The target was 8-oxo-dGTP diphosphatase from Pseudomonadota.

Target sequence: MTIHVVAGALVDDSRVLLAQRKPDAHLGGLWEFPGGKVEPGEDAGSALKRELSEEIGILVVNAEPLLAHTHHYPDKSVLLDVWTVTQWEGEPHGREGQRLAWVAAPEIPDWPLPAADAPVVAKLIASLEAKA

Starting minibinder sequence: GKDEDKKEELKELLKKLKERQTDFAIEVIESYEILEKFLEEVEEKKEEGEEDEESSEEDEKMLKTMLRFFKNNLKFRFKLIVKSFDKIEELLQ

Folding the sequences together gives this model.
């Protein structure tokens, strides 16, 4: 079984928005790119817009695919489909109680994110350095 | 009593230690698998003649970033393990 998950890397002046899972569940909670599962019959772009509106209260205006890769877990596979979001309306805020942080892109590897995000972080940093 | 409170606190600390050690072991395995998959993809690209100068430079940058990412995450998780041992030692002093 493969689950399609979309996520958005919001980019503002070479800083990227990360969201922290609610900290009351674990010591230190992991940070992540906001997003969620694509629903049946929904395309990735529509899912991205819906998830970011629900989670951080923004309306996506411009987003481009960054990296999609499948990560295999013992009981399931996840297609992690990450998009760069460069234009939006509204101010990001944690609508579900999550903490948000703007992190300089080269510093993201210093934050505790899931291992599956490592290729995404690497691609994002390389992409932003190519534009600088 | 105090003996029961200390015994219960020790149980909680050992549970946290086990959790942190488990998280570290999982990170070790997953980081290796992700790096291995990436290197296989890079090698496949070379064998199919699809590599060029720009692609090769990007692959090298990505590898360096992922190595730093995993190194920092493992270091962070190891420090949490050490903190758990320190707290247990302090409780038993």
């Amino acid at each position: 079984m493969t689950i399609h998950v979309v996520a958005g890397a919001l980019v503002d002046d070479s800083r990227v928005l990360l969201a922290q899972r609610k900290p009351d569940a674990h010591l230190g909670g992991l940070w992540e790119f906001p997003g969620g599962k694509v629903e049946p019959g929904e395309d990735a772009g529509s899912a991205l817009k819906r998830e970011l509106s629900e989670e951080i209260g923004i309306l996506v205006v411009n987003a481009e695919p960054l990296l999609a890769h499948t990560h295999h877990y013992p009981d399931k596979s996840v297609l992690l489909d990450v998009w760069t979001v460069t234009q939006w309306e509204g101010e990001p805020h944690g609508r579900e109680g999550q903490r948000l942080a703007w992190v300089a892109a080269p510093e993201i590897p210093d934050w505790p994110l899931p291992a599956a995000d490592a290729p995404v972080v690497a691609k994002l940093i390389a992409s932003l350095e190519a534009k600088a | 009593g105090k003996d029961e409170d200390k015994k219960e606190e020790l149980k909680e600390l050992l549970k946290k230690l086990k959790e942190r050690q488990t998280d570290f072991a999982i990170e070790v395995i997953e980081s290796y698998e992700i790096l291995e998959k990436f290197l296989e993809e890079v090698e496949e690209k070379k064998e199919e003649g699809e590599e060029d100068e720009e692609s090769s430079e990007e692959d090298e940058k990505m590898l360096k970033t992922m190595l730093r990412f995993f190194k920092n995450n493992l270091k962070f998780r190891f420090k949490l393990i050490v903190k758990s041992f320190d707290k247990i030692e302090e409780l038993l002093q």

All structures and outcomes described here were predicted by computation, and none was measured experimentally.

## Candidate 1: positions 16, 34 and 70

Introduced into the starting binder, arginine in place of Lys16, lysine in place of Ile34 and histidine in place of Phe70 were a large setback for predicted binding. No reliable complex emerged. Ile34 had rested against the target's His71, Ala115 and Pro119, and Phe70 against Ala115 and Ala118, while Lys16 had no stable contact. A charge on this largely nonpolar patch may have been costly, although no edit was tested alone.

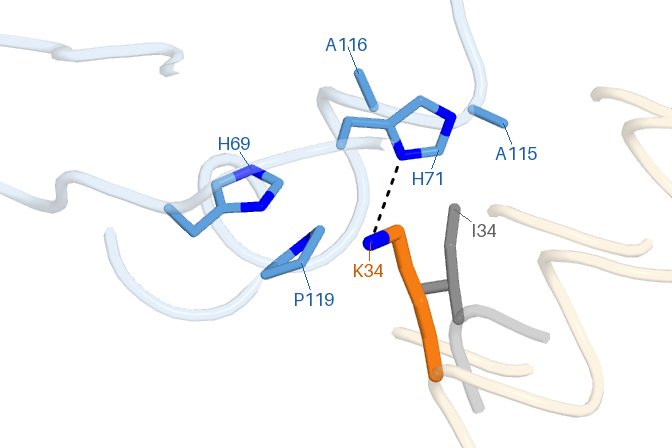
Lysine in place of Ile34 near the target's His71, Ala115 and Pro119, with the old side chain gray, the new one orange and target residues blue. The close-ups each come from a single predicted structure, whose polar contacts are dashed; only those that persist from model to model count as bonds in the text.

## Candidate 2: positions 34 and 73

Asparagine in place of Ile34, with histidine in place of Asn73, was a probable and severe impairment. Asn34 touched only the target's Pro119, giving up His71 and Ala115. His73 kept the hydrogen bond to the target's Leu113 backbone and added packing on Leu113 and Pro114, but the binder's Glu58 lost its salt bridge to Lys123. The diminished nonpolar contact at position 34 was a plausible cause.

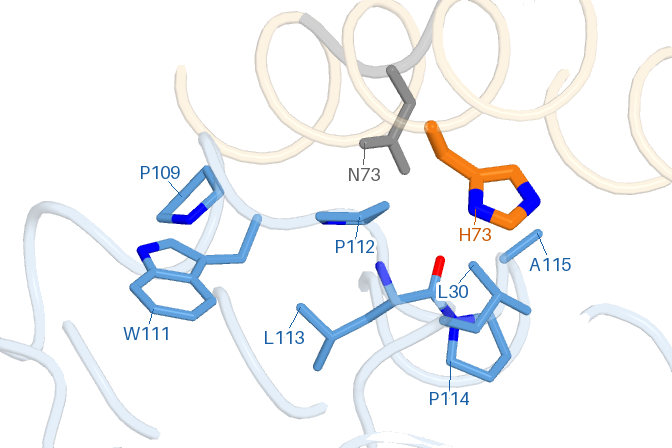
Histidine in place of Asn73 beside the target's Leu113 and Pro114.

## Candidate 3: positions 27, 34 and 37

After the introduction of arginine in place of Glu27, valine in place of Ile34 and glutamate in place of Lys37, predicted affinity was greatly reduced. No dependable binding mode was found. Glu27 had lain against the target's Ala115, and Lys37 had hydrogen-bonded to the Thr70 backbone. Valine preserved the nonpolar character of position 34, so its shorter reach or the accompanying charge reversals may have been responsible.

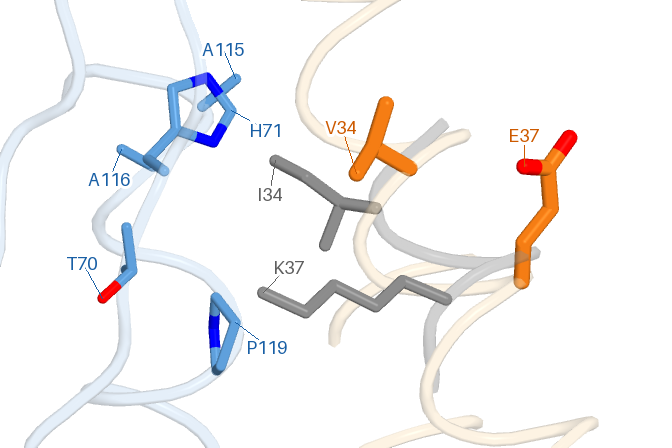
Valine in place of Ile34 and glutamate in place of Lys37, laid onto the earlier design's pose near the target's Thr70, His71 and Pro119.

## Candidate 4: positions 20 and 66

With tyrosine in place of Arg20 and glutamine in place of Met66, the binder was expected to bind less avidly. Position 20 made no lasting contact in either form. Met66 had covered the target's Ala118 and Pro119, whereas Gln66 lay on Ala118 and Ala122, and the Glu58 salt bridge again disappeared. A polar amide probably suited this nonpolar helix face less well.

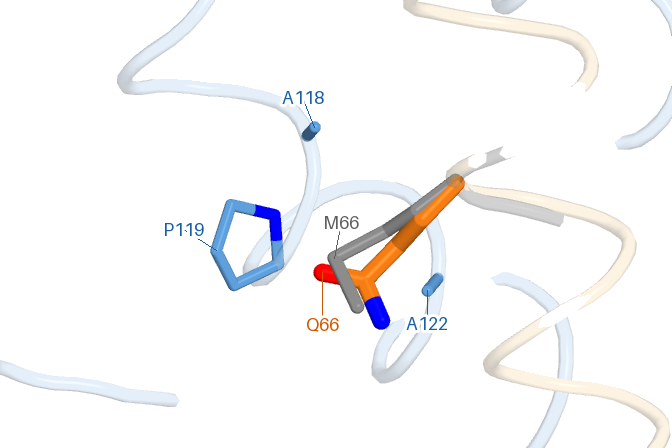
Glutamine in place of Met66 near the target's Ala118, Pro119 and Ala122.

## Candidate 5: positions 68 and 70

Glycine in place of Arg68 and isoleucine in place of Phe70 were evaluated next, and gave a far looser predicted binder. The complex could not be modelled with confidence. Arg68 had hydrogen-bonded to the target's Pro106 backbone, lain against Pro109 and formed a salt bridge with Asp110. Glycine could supply none of these side-chain interactions and, like the branched isoleucine, may also have destabilized the binder's second helix.

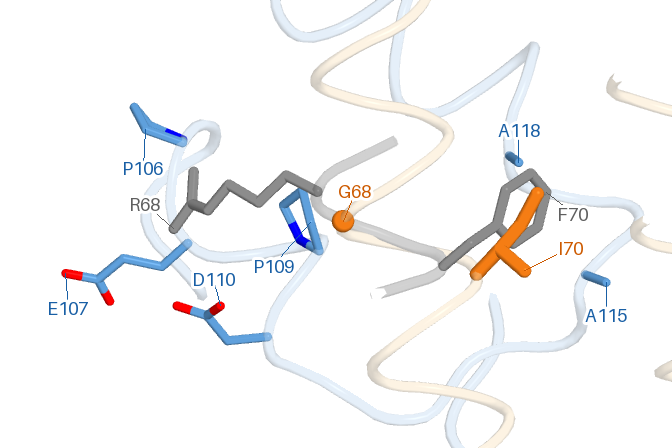
Glycine in place of Arg68 and isoleucine in place of Phe70 near the target's Pro109, Asp110 and Ala118.

## Candidate 6: positions 30 and 37

The variant with leucine in place of Glu30 and glutamate in place of Lys37 was predicted to bind better. Glu30 had only grazed the target's His71, Tyr73 and Ala115, whereas leucine settled against Tyr73, a natural partner for a nonpolar side chain. Glu37 hydrogen-bonded to the target's His69, replacing lysine's bond to the Thr70 backbone. The binder's Ile26 also gained Tyr73 and Pro74, and its Glu19 reached His26, although the Glu58 salt bridge was lost. Both edits were carried forward into the working design.

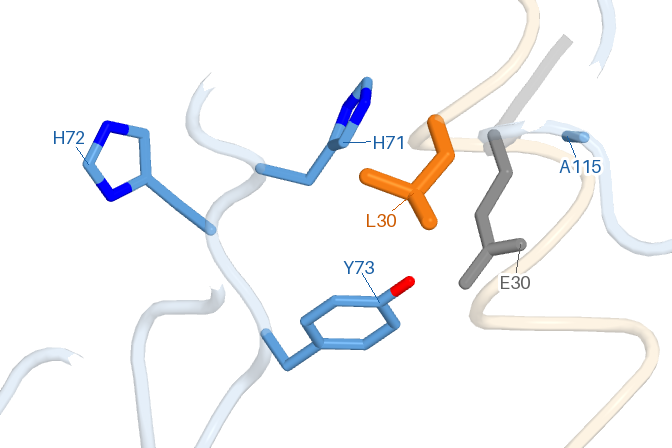
Leucine in place of Glu30 beside the target's His71, Tyr73 and Ala115.

## Candidate 7: positions 27, 68 and 70

Introduced into the working design, aspartate in place of Glu27, phenylalanine in place of Arg68 and tyrosine in place of Phe70 were a setback for predicted binding. The shorter Asp27 lacked the hydrogen bond that Glu27 now made to the target's Ala115 backbone. Phe68 touched Pro109 and Asp110 but could reproduce neither of arginine's polar interactions. Tyr70 formed its own bond to the Ala115 backbone, apparently without making up the deficit.

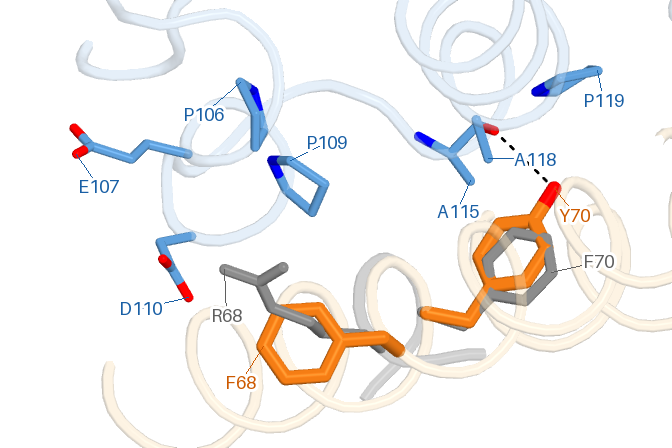
Phenylalanine in place of Arg68 and tyrosine in place of Phe70 near the target's Pro109, Asp110 and Ala115.

## Candidate 8: positions 30 and 31

Phenylalanine in place of Leu30, with threonine in place of Ser31, was a probable impairment, and a large one. Phe30 spread from the target's Tyr73 onto His71 and His72, while Thr31, like serine, merely brushed Ala115. The binder's Arg77 left the target's Leu30. These contacts did not readily explain so large a decline.

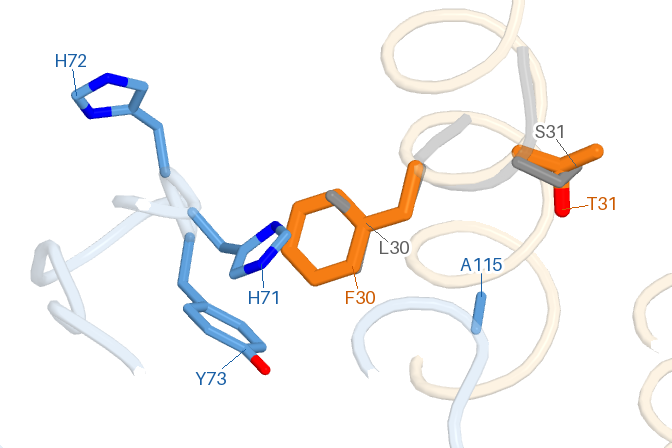
Phenylalanine in place of Leu30 and threonine in place of Ser31 near the target's His71, Tyr73 and Ala115.

## Candidate 9: positions 26 and 68

With methionine in place of Ile26 and phenylalanine in place of Arg68, computed affinity was reduced. Methionine preserved isoleucine's contacts with the target's Tyr73 and Pro74. Phe68 again forfeited the Asp110 salt bridge and the bond to the Pro106 backbone, which made the loss of arginine the likelier explanation.

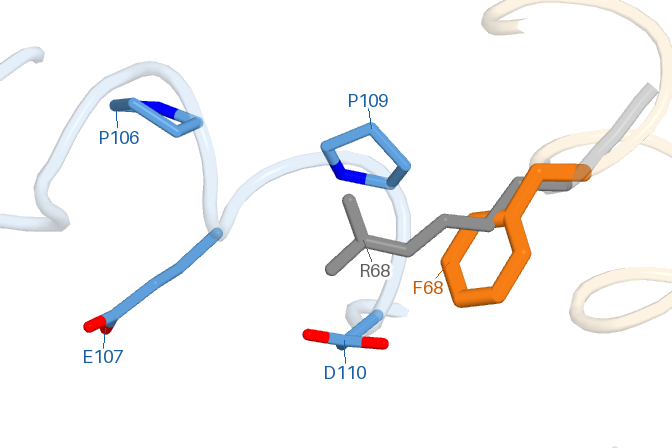
Phenylalanine in place of Arg68 beside the target's Pro106, Pro109 and Asp110.

## Candidate 10: positions 19, 31 and 68

Given glutamine in place of Glu19, asparagine in place of Ser31 and tyrosine in place of Arg68, the binder was predicted to bind less avidly. Gln19 lost glutamate's hold on the target's His26 and Leu27, and Asn31 remained marginal. Tyr68 hydrogen-bonded to the target's Asp110, but a neutral hydroxyl was probably a poor substitute for a salt bridge and the Pro106 backbone bond.

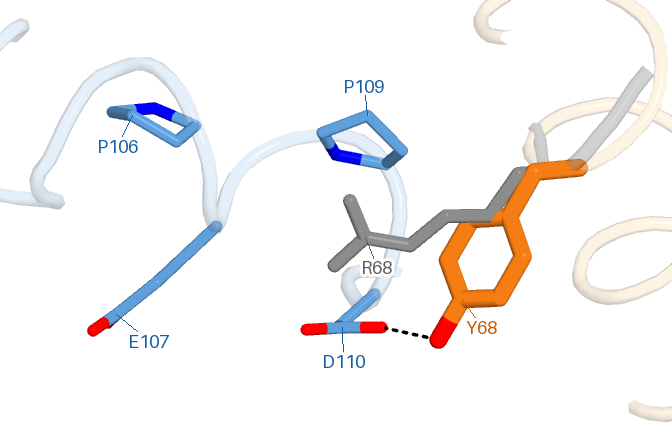
Tyrosine in place of Arg68 beside the target's Pro109 and Asp110.

## Candidate 11: positions 19, 27 and 68

The next evaluation combined alanine in place of Glu19, arginine in place of Glu27 and asparagine in place of Arg68, and predicted a much looser binder. No credible pose was obtained. The original residues had hydrogen-bonded to the target's His26, Ala115 and Pro106, respectively, so polar anchors across the interface were disturbed at once. Asparagine also lacked the charge to pair with Asp110.

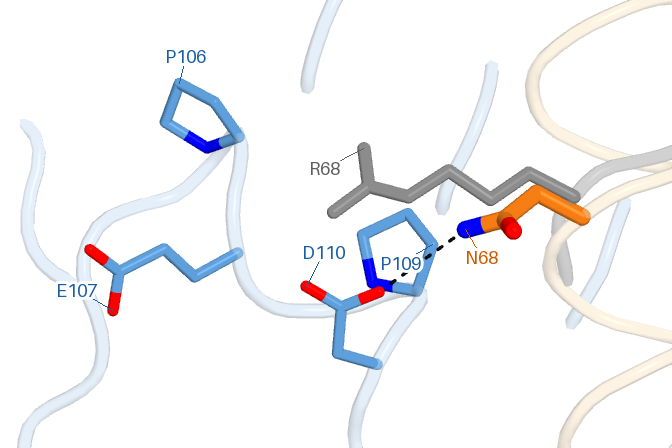
Asparagine in place of Arg68 near the target's Pro106 and Asp110.

## Candidate 12: positions 33, 69 and 70

The variant with methionine in place of Glu33, tyrosine in place of Phe69 and glutamate in place of Phe70 was predicted to bind far worse. Position 33 stayed peripheral. Tyr69 retained phenylalanine's broad contact, including the target's Pro109, Leu113 and Val121, and added a bond to the Pro114 backbone. Glu70 kept Ala118 but lost Ala115. Burying a carboxylate or hydroxyl against this nonpolar surface may have been unfavorable.

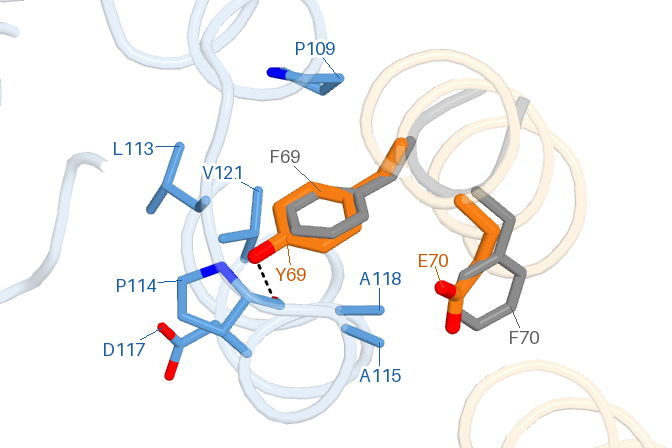
Tyrosine in place of Phe69 and glutamate in place of Phe70 near the target's Pro114, Ala115 and Ala118.

## Candidate 13: positions 26, 58 and 70

Introduced together, tryptophan in place of Ile26, leucine in place of Glu58 and methionine in place of Phe70 set predicted binding back. Trp26 kept the target's Pro74 but lost Tyr73, Leu58 scarcely reached Ala126, on which glutamate had rested, and Met70 kept Ala118 but lost Ala115. All the new side chains were hydrophobic, yet each engaged less of the target.

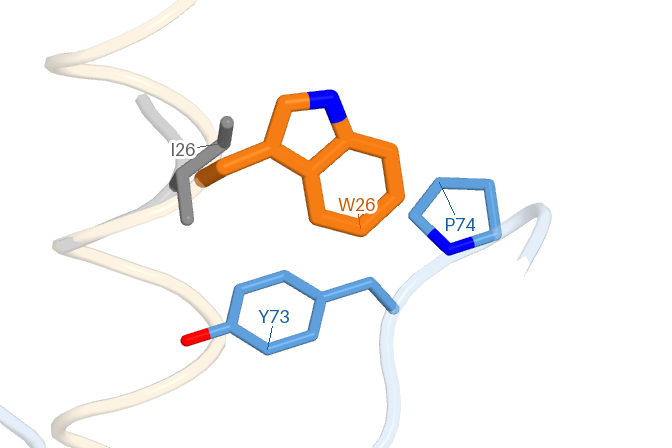
Tryptophan in place of Ile26 near the target's Tyr73 and Pro74.

## Candidate 14: positions 26 and 70

Leucine in place of Ile26, with methionine in place of Phe70, was a probable and substantial impairment. Leu26 touched the target's Pro74 without Tyr73, and Met70 again left Ala115. The recurrence suggested that contact with Ala115 mattered, although it did not explain why this candidate fell further than the previous one.

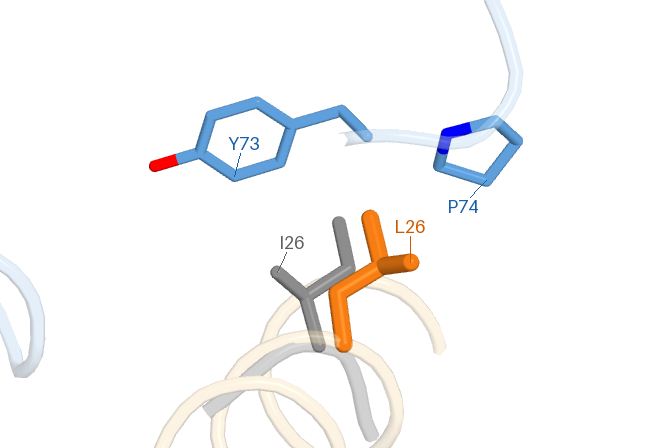
Leucine in place of Ile26 near the target's Tyr73 and Pro74.

## Candidate 15: positions 27, 66 and 73

Following leucine in place of Glu27, leucine in place of Met66 and arginine in place of Asn73, modelled affinity was sharply reduced. The binder's Leu27 could not hydrogen-bond to the target's Ala115 and hardly touched it. Leu66 exchanged Pro119 for Ala122, as glutamine had, suggesting that methionine's shape mattered as well as its hydrophobicity. Arg73 lay on Pro112, whereas asparagine had skimmed Leu113 through Ala115.

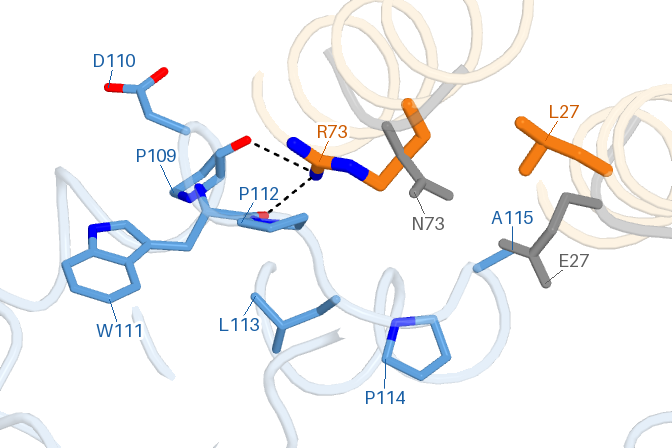
Arginine in place of Asn73 and leucine in place of Glu27 near the target's Pro112 and Ala115.

## Candidate 16: positions 26, 69 and 70

With glutamate in place of Ile26, valine in place of Phe69 and histidine in place of Phe70, the binder was expected to bind more avidly. Glu26 retained only the target's Pro74, Val69 only Pro109, Ala118 and Val121, and His70 only Ala115. Elsewhere, the binder's Leu30 gained His71 and Ala115, and its Asp23 took over from Glu19 in bonding to the target's His26. The smaller valine may have let the helices seat more closely, but no edit could be credited individually. All three were carried forward.

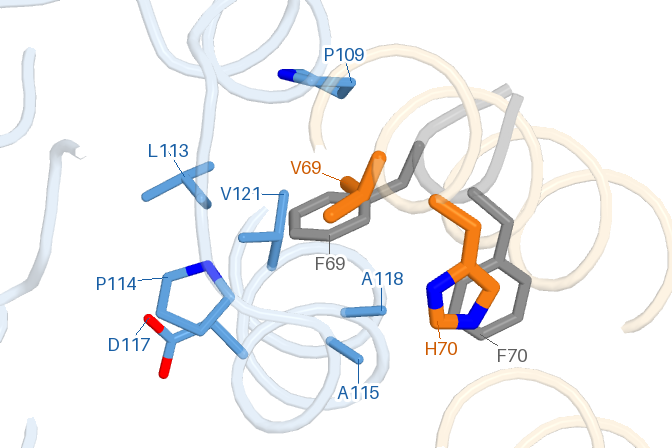
Valine in place of Phe69 and histidine in place of Phe70 near the target's Pro109, Ala115, Ala118 and Val121.

## Candidate 17: positions 69, 72 and 80

Arginine in place of Val69, leucine in place of Asn72 and alanine in place of Leu80 were then evaluated, giving a far looser predicted binder than the working design. Arg69 hydrogen-bonded to the target's backbone at Pro109, Trp111 and Leu113, but left Val121. Leu72 lost asparagine's bond to the Pro109 backbone, and Ala80 no longer reached the target's Leu27. The binder's Ile34 and His70 both lost Ala115, and Arg68 its bond to Pro106, suggesting that the bulky arginine at position 69 displaced its neighbors.

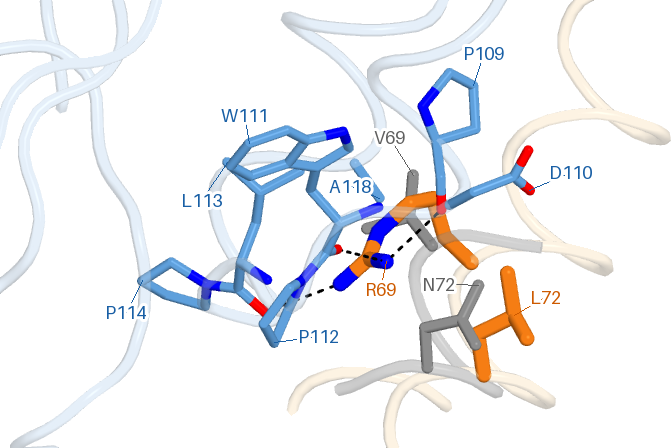
Arginine in place of Val69 and leucine in place of Asn72 near the target's Pro109, Trp111 and Leu113.

## Candidate 18: positions 61 and 72

The variant with serine in place of Lys61 and lysine in place of Asn72 was predicted to bind about as well as the working design. Lys61 had only glanced off the target's Glu129, and serine made no stable contact. Lys72 gave up the Pro109 backbone bond but extended from Asp110 onto Trp111 and Pro112, perhaps an even exchange. Neither edit was retained.

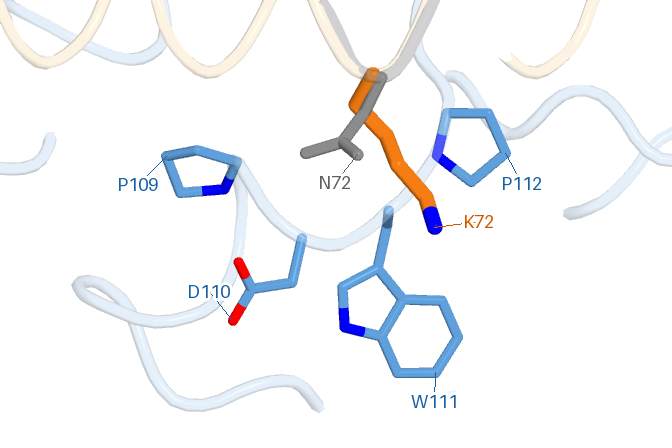
Lysine in place of Asn72 beside the target's Asp110, Trp111 and Pro112.

## The final design and the target's preferences

Candidate 16 was the best design overall, carrying Glu26, Leu30, Glu37, Val69 and His70. It was predicted to bind far better than the starting binder, with a confidently modelled interface.

Final sequence: GKDEDKKEELKELLKKLKERQTDFAEEVILSYEILEEFLEEVEEKKEEGEEDEESSEEDEKMLKTMLRVHKNNLKFRFKLIVKSFDKIEELLQ

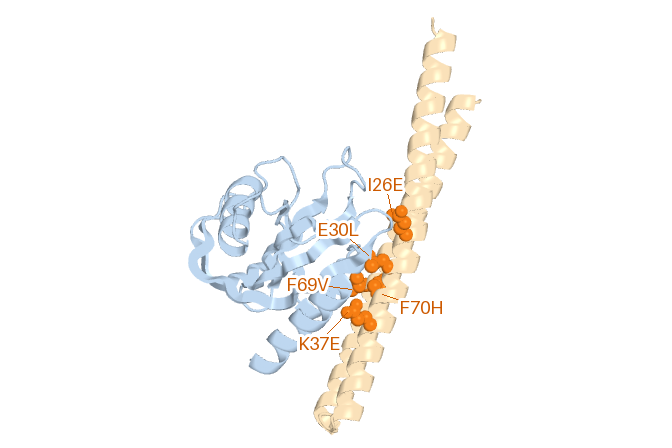
The final complex, with the target pale blue, the binder pale orange and side chains that differ from the start shown as orange spheres.

Because edits always came in groups, preferences at individual positions remained inferences. The predictions favored moderately sized nonpolar side chains at the binder's center: Leu30 against the target's His71 and Tyr73, Ile34 on Ala115 and Pro119, Met66 on Ala118 and Pro119, and Val69 among Pro109, Ala118 and Val121. They also favored a ring at binder position 70 that stayed against Ala115. Around this core, they favored polar binder residues with specific target partners: Arg68 with Asp110 and the Pro106 backbone, Glu27 with the Ala115 backbone, and Glu37 with His69. Binder position 26 accommodated glutamate, and position 72 either asparagine or lysine.

The predictions argued against replacing the binder's Arg68, Glu27, Ile34 or Met66, enlarging Leu30 or Asn73, or placing charged residues at positions 69 and 70. Added bulk or extra hydrogen bonds did not in themselves improve predicted binding, and the best design instead combined a compact nonpolar core with well-placed polar contacts around it.